# A nanobody against a Legionella PAS domain-containing protein

The starting design was a nanobody that sat with all three CDR loops against its target, a PAS domain-containing protein from Legionella pneumophila. All structures here were modelled, and all binding outcomes were computed from them, not measured.

Target sequence: MRDPEISLLDHLPGYIGWKDLNRHYVGANKALLELKGFRHVEELAGKTDEELSPWAIEENKLFQQQDFHVINGEKVATVHFNAKTSEVFLLEKCSLTDQNNQVTGLIYHYHIPARLKQVAVIKSL

Starting nanobody: QVQLVESGGGVVQPGRSLRLSCAASGFTLSRYMTGWYRQAPGKQRELVASIFGGIGLTNYADSVKGRFTISRDNSKNTMYLQMNSLKPEDTAVYYCAKNKFSKRDSYEYWGQGTQVTVSS

Folding the sequences together gives this model.
């Protein structure tokens, strides 16, 4: 049984994952689990990007740099090219904080920007 | 079992250097955000320096920037703090730490501490 708050993330478009300050995965929405080929969060929890995708050396270095900036109070919004699928995604990351505004981790969201889809629909009118 | 053992403290004159070592066992340093804290008498423990990610990105407290350098030797599973241009204000017990930076861990792991005293 998934936590009710986590289940809400399954209703958002795109892929959502979150990690602690050690860059160990804590959770993911259903879409991200399925993208990575997992049925259960336990297959992902406790692992790093480098452990899940050791072949993606340059991407993993970029992710470490992005995560470092996020835990230091920055937000990330960048275009990500997935070489396997030849798809372009918007990647957003921000910090997670506790009640005292202390950073405890980060959350990220990959998605195809809805604005690009809306522009295409508008032009076809 | 997770253990952290600090060494390298001592009594030194202002302006001198010390190098602290933190030998870790029971976990792999590079898989965790780790760092050095210090606690002077009557004060709260404060973060001195941290090292993040497998590629080793670093943060420093403003009071030590330019004087202290954190580093890690993954083959020895050991973290270091090179302390240059020491000041009396640096007098404290220095601790290395694991998981202090994560709220989800129910445990904080600290070494026993090593005393650094800077006095004329």
């Amino acid at each position: 049984m998934r936590d009710p708050e986590i289940s809400l993330l399954d209703h958002l478009p795109g892929y959502i994952g979150w990690k602690d300050l050690n860059r160990h995965y804590v959770g993911a929405n259903k879409a991200l689990l399925e993208l990575k080929g997992f049925r259960h969060v336990e297959e992902l929890a406790g692992k790093t990007d480098e452990e899940l995708s050791p072949w993606a050396i340059e991407e993993n270095k970029l992710f470490q740099q992005q995560d470092f900036h996020v835990i230091n109070g920055e937000k990330v919004a960048t275009v990500h090219f997935n070489a396997k699928t030849s798809e372009v995604f918007l990647l957003e990351k921000c910090s997670l904080t506790d009640q005292n505004n202390q950073v405890t981790g980060l959350i990220y969201h990959y998605h195809i920007p809805a604005r690009l889809k809306q522009v295409a629909v508008i032009k076809s009118l | 079992q997770v253990q952290l053992v600090e060494s390298g403290g001592g009594v030194v004159q202002p302006g001198r250097s010390l190098r602290l070592s933190c030998a870790a066992s029971g976990f792999t340093l590079s898989r965790y955000m780790t760092g050095w804290y210090r606690q002077a008498p009557g004060k709260q423990r404060e973060l001195v320096a941290s090292i993040f990610g497998g590629i080793g990105l670093t943060n420093y407290a403003d009071s030590v920037k330019g004087r202290f350098t954190i580093s890690r030797d993954n083959s020895k599973n050991t973290m270091y703090l090179q302390m240059n241009s020491l000041k009396p204000e640096d007098t404290a017990v220095y601790y290395c730490a694991k998981n202090k930076f994560s709220k989800r861990d129910s445990y904080e792991y600290w070494g026993q501490g090593t005393q650094v005293t800077v006095s004329s």

Numbering is sequential along each chain, not by an antibody scheme. The binder's CDR1 lay across target Asn22 and His24 and reached Glu51. CDR2 rested on the target's helical stretch from Gln64 to Asn72, while CDR3 met the target loop at Leu21. Each round made replacements in the working design, the best binder up to that point.

## The CDR2 turn and CDR1 position 31

Round 1 made G54D, where the glycine had a backbone hydrogen bond to target Gln64. Following this replacement, the target was predicted to be bound better than by the starting design, and G54D was kept. Aspartate preserved that bond and added another through its side chain, which may have outweighed the like charge of nearby target Glu50.

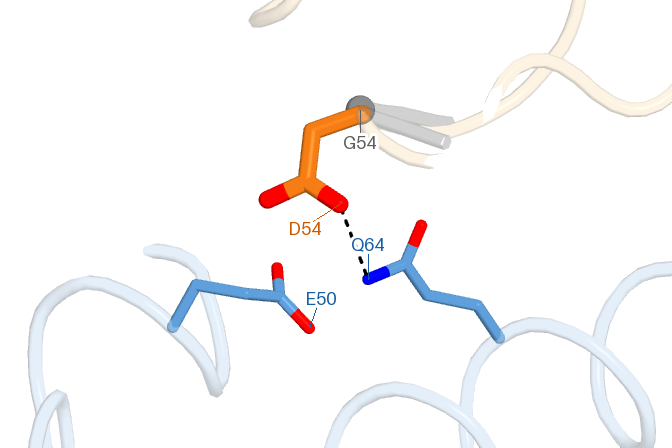
G54D beside target Glu50 and Gln64, with the old residue gray, the new side chain orange and target residues blue. Throughout, dashed lines are the polar contacts of just the one model drawn; the text counts only contacts that most of the models share.

Round 2 paired R31Y with R104S. Binder Arg31 had a salt bridge to target Glu51, a hydrogen bond to the target's Gly46 backbone and a backbone hydrogen bond to target His24; binder Arg104 only grazed target Ala45. According to the prediction, the variant bound far worse than the working design. It could not be placed reliably, and this pair alone could not apportion the blame.

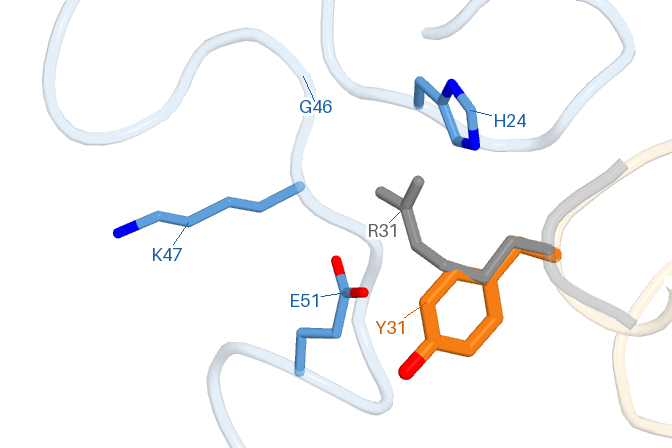
R31Y laid onto the earlier pose, with target His24, Gly46, Lys47 and Glu51.

Round 3 tried R31K, exchanging the arginine that bridged target Gly46 and Glu51 for lysine. With this replacement, the modelled complex was far less stable, and no trustworthy pose emerged. Positive charge was apparently insufficient: lysine is shorter and lacks the flat guanidinium group that lets arginine engage separate partners.

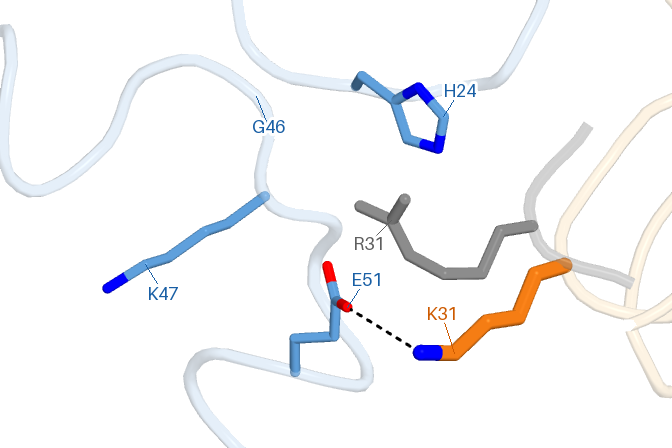
R31K with target His24, Gly46, Lys47 and Glu51.

Round 4 made R31Y alone, putting a ring in place of target Glu51's salt-bridge partner. Predicted affinity fell far below that of the working design, with no convincing placement. Tyrosine, which cannot supply the charge, was therefore enough to produce a large loss without R104S.

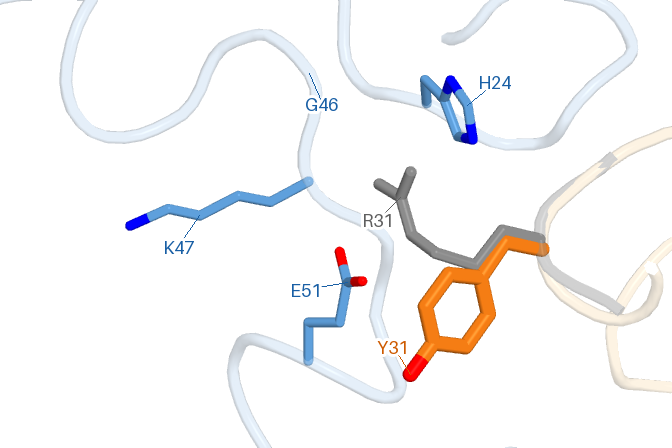
R31Y superimposed on the earlier pose, near target His24, Gly46, Lys47 and Glu51.

## The helical face and its surroundings

Round 5 combined I55S and S102H. Binder Ile55 lay against target Gln64 and made a backbone hydrogen bond to it, while binder Ser102 touched and hydrogen-bonded to target Asp20. Computed binding, given both replacements, dropped sharply, leaving the pose uncertain. Lost packing in CDR2, crowding in CDR3 or both could have been responsible.

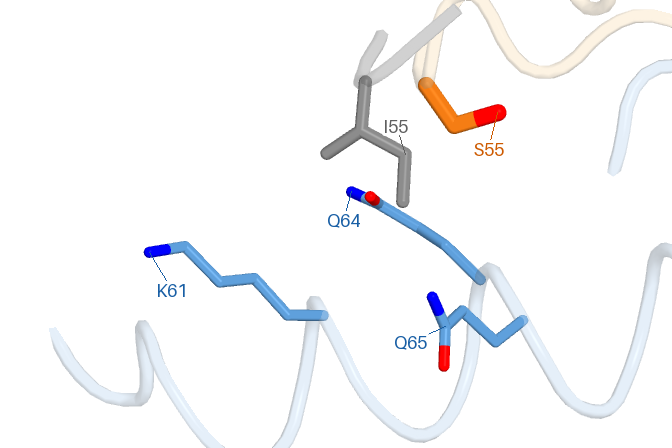
I55S with target Lys61, Gln64 and Gln65.

Round 6 made F52Q, replacing a ring that nestled among target Arg23, Asp67, Phe68 and Ile71. The expected result was a large loss of binding. The model offered no dependable arrangement, but a flexible, polar glutamine probably covered this partly hydrophobic patch poorly.

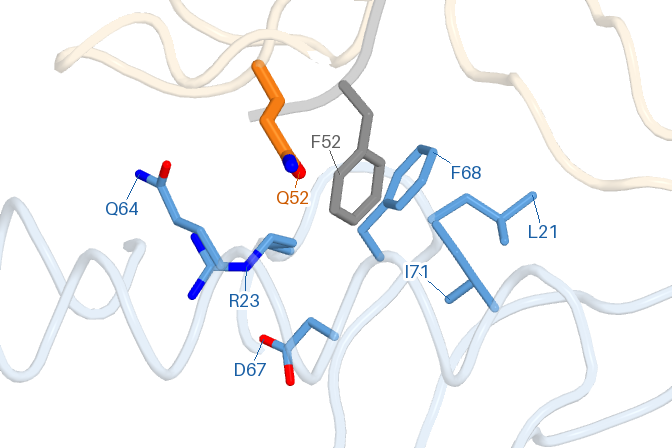
F52Q among target Leu21, Arg23, Gln64, Asp67, Phe68 and Ile71.

Round 7 tried R31M at the arginine that held target Gly46 and Glu51. Following this replacement, the target was predicted to be bound far worse, and the binder's position was unresolved. Methionine offers a long chain without charge or side-chain hydrogen-bond donors, again suggesting that the guanidinium mattered.

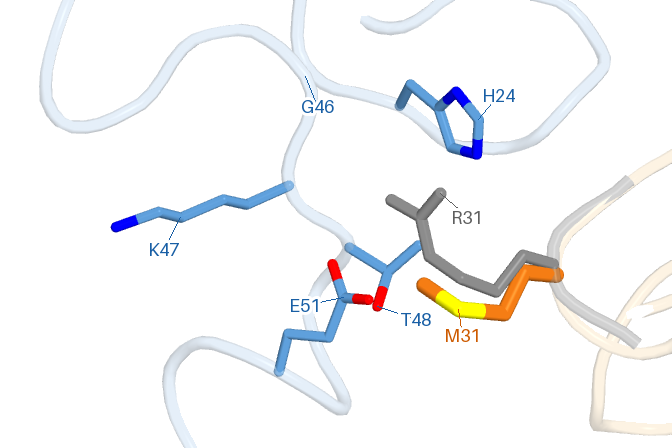
R31M laid onto the earlier pose, with target His24, Gly46, Lys47, Thr48 and Glu51.

## Around the target's Leu21–Asn22 loop

Round 8 made K103H in CDR3, where the lysine had no persistent target contact. According to the prediction, this variant bound better, and it became the working design. Histidine merely brushed target Asp20 and Val26, too lightly to explain the gain.

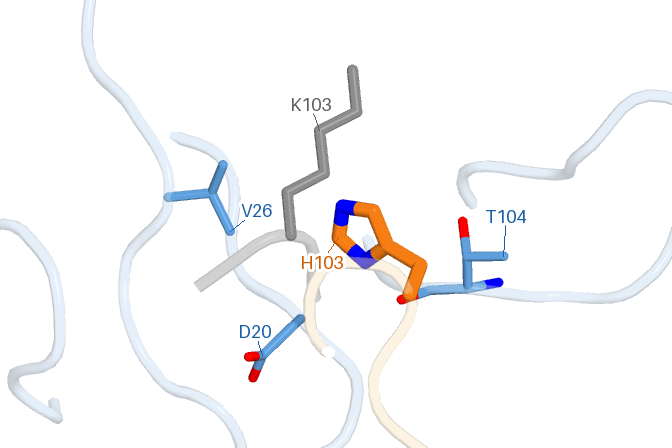
K103H with target Asp20, Val26 and Thr104, the old binder laid onto the new pose.

Round 9 combined M33T and D54H. Binder Met33 rested on target Leu21 and Ile71, with a backbone hydrogen bond to target Asn22; binder Asp54 had one to target Gln64. With both replacements, the modelled complex was far less stable and had no reliable geometry. Threonine may have been too short to replace methionine's packing, although the histidine could also have contributed.

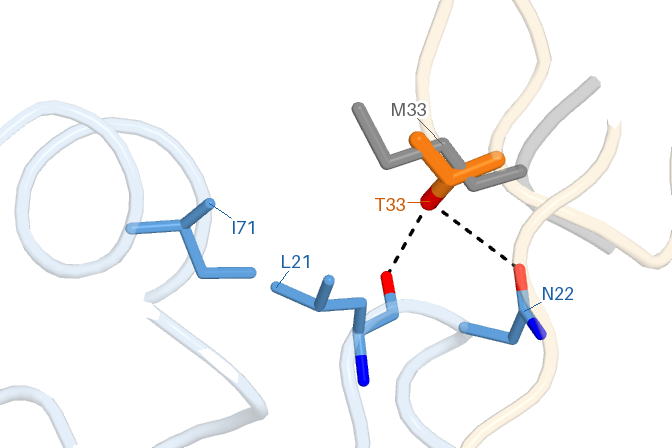
M33T with target Leu21, Asn22 and Ile71.

Round 10 made Y32L, where the tyrosine lay against target Asn22 and His24. Predicted affinity decreased greatly relative to the working design, and no credible pose was found. Branched leucine was presumably a poor substitute for a flat ring against those planar side chains.

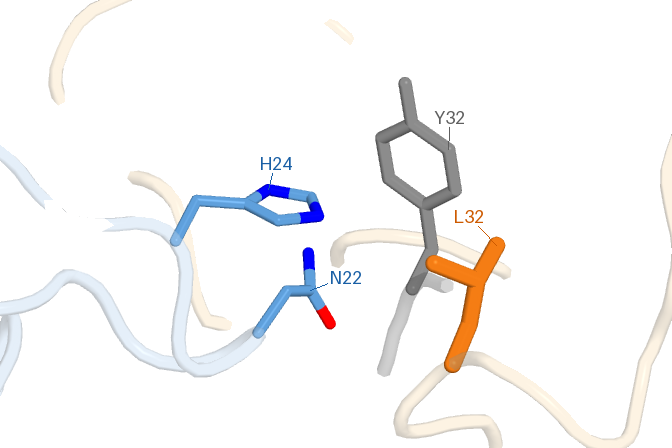
Y32L with target Asn22 and His24.

Round 11 tried F101I, at a phenylalanine that leaned on target Leu21. Computed binding, given this replacement, stayed about level, and the working design was unchanged. Isoleucine settled against target Asp20 instead, suggesting that the ring was dispensable here.

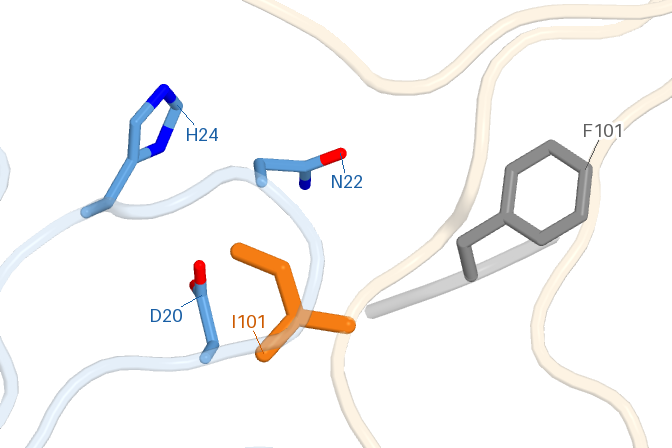
F101I with target Asp20, Asn22 and His24, the old binder laid onto the new pose.

Round 12 made Y32M, again replacing the ring beside target Asn22 and His24. The expected result was a large loss of binding, with no well-defined pose. Since flexible methionine fared badly just as leucine had, the site seemed to need tyrosine's ring, its hydroxyl or both.

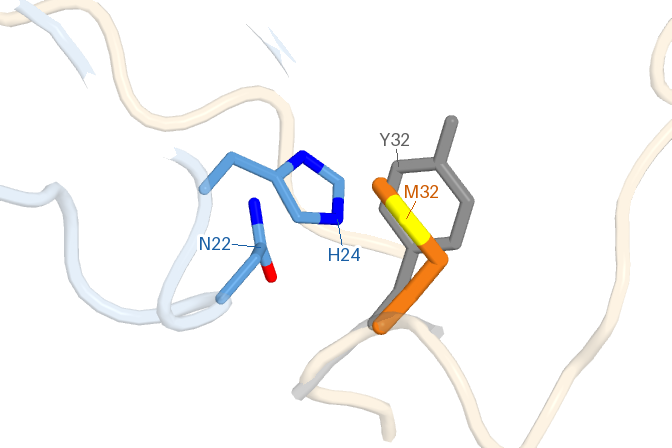
Y32M superimposed on the earlier pose, with target Asn22 and His24.

## CDR2 along the helix, and the neighbouring loops

Round 13 paired N59I with F101I. Binder Asn59 touched target Phe68 and hydrogen-bonded to target Asn72, while binder Phe101 met target Leu21. Following these replacements, the target was predicted to be bound far worse. Binder Ile59 kept the packing but lost the hydrogen bond, and binder Ile101 only skimmed target Asp20 and Asn22. Because F101I alone had been about neutral, N59I and its missing bond were the likelier cause.

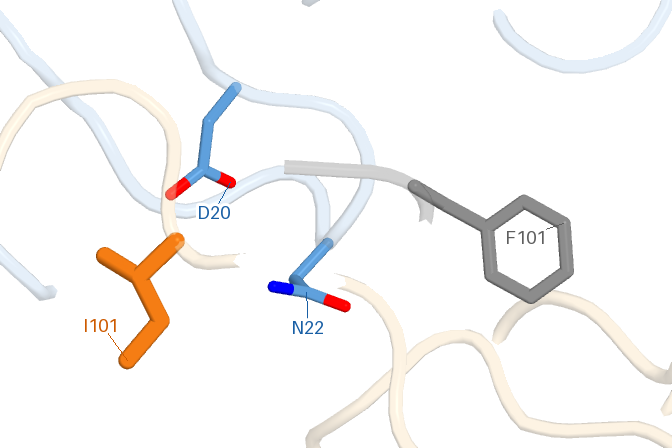
F101I with target Asp20 and Asn22, the old binder laid onto the new pose.

Round 14 made F52W, at the phenylalanine surrounded by target Arg23, Asp67, Phe68 and Ile71. According to the prediction, the variant bound far worse than the working design, and it could not be positioned with confidence. Tryptophan was probably too bulky; together with F52Q, this suggested a site selective for both size and hydrophobicity.

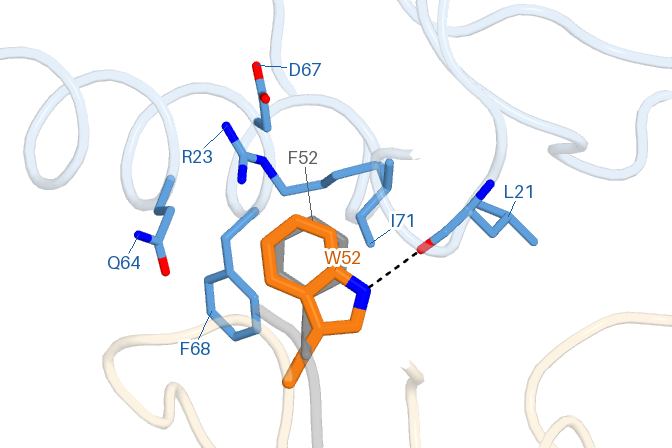
F52W among target Leu21, Arg23, Gln64, Asp67, Phe68 and Ile71.

Round 15 combined I55L and F101S, at residues that had rested on target Gln64 and Leu21, respectively. With both replacements, the modelled complex was more stable, and both were carried forward. Leucine kept the packing and backbone hydrogen bond at target Gln64 and also reached target Lys61. Serine made only glancing contacts, but binder Lys100 gained a backbone hydrogen bond to target Asn22, and binder Ser102 gained one, plus packing, at target Asp20. Broader helix coverage or a closer-fitting CDR3 could explain the improvement; neither replacement was tested alone.

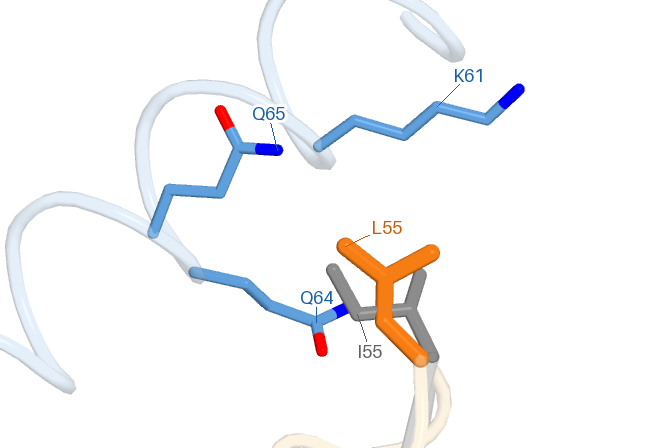
I55L with target Lys61, Gln64 and Gln65.

Round 16 made T58S, where the threonine scarcely reached target Phe68. Predicted affinity increased relative to the working design, and T58S was kept. Serine's own contact was just as faint, but neighbouring binder Leu57 now lay against target Gln64, so removing a methyl group may have let the loop settle.

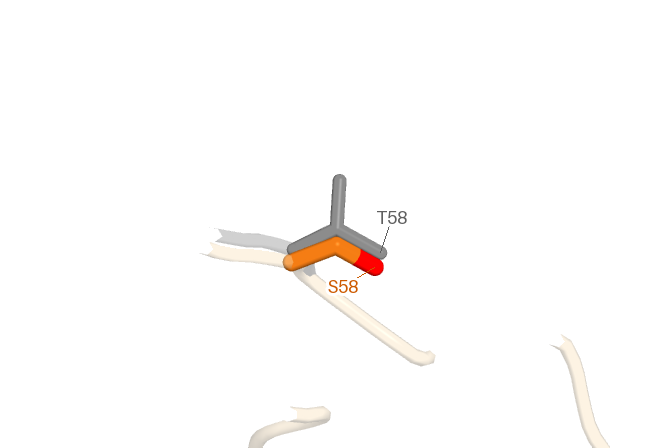
T58S, with no target residue close enough to be drawn.

Round 17 paired R31K with K100L. Binder Arg31 engaged target His24, Gly46 and Glu51, and binder Lys100 had its backbone hydrogen bond to target Asn22. Computed binding, given this pair, dropped steeply. Binder Lys31 retained only the backbone bond to target His24, binder Leu100 just grazed target Leu21, and binder Leu57, Asn99 and Ser102 each lost packing. This fitted the earlier R31K result, though K100L's share remained unknown.

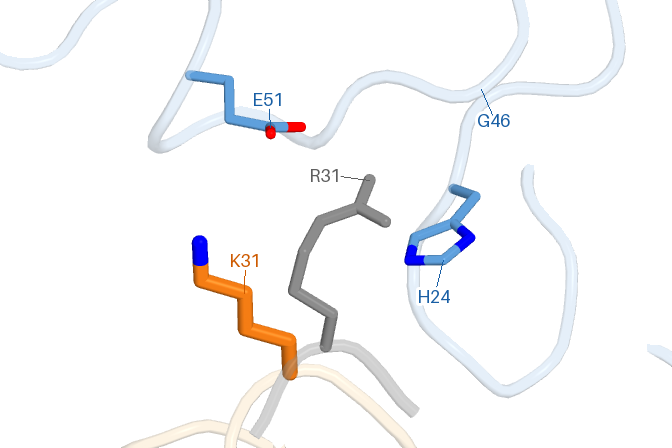
R31K with target His24, Gly46 and Glu51.

## The whole interface

The best design came from round 16 and carried G54D, I55L, T58S, F101S and K103H. It was predicted to bind far better than the start, with a confidently modelled interface in which binder His103 lay against target Ala45 and Gly46.

Final nanobody: QVQLVESGGGVVQPGRSLRLSCAASGFTLSRYMTGWYRQAPGKQRELVASIFGDLGLSNYADSVKGRFTISRDNSKNTMYLQMNSLKPEDTAVYYCAKNKSSHRDSYEYWGQGTQVTVSS

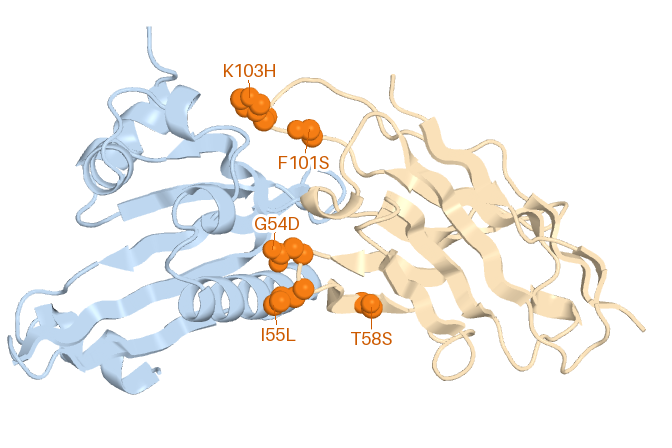
The final complex, with the target pale blue, the binder pale orange and side chains that differ from the start as orange spheres.

In the binder's CDR1, the predictions favored arginine at 31 to span target Gly46 and Glu51, and tyrosine at 32 against target Asn22 and His24. Methionine at 33 covered target Leu21 and Ile71, though it was never replaced alone.

In CDR2, they favored phenylalanine at 52, aspartate at 54 to hydrogen-bond with target Gln64, a small serine at 58 and probably asparagine at 59 for target Asn72, with leucines at 55 and 57 lining the helix. CDR3 was more accommodating: histidine was preferred to lysine at 103, no ring was needed at 101, and positions 100 and 102 held the target through backbone hydrogen bonds.

The predictions argued against lysine, methionine or tyrosine at binder position 31, aliphatic substitutes at 32, and a polar chain or larger ring at 52. At these positions, even a chemically similar side chain was expected to cost a great deal of binding.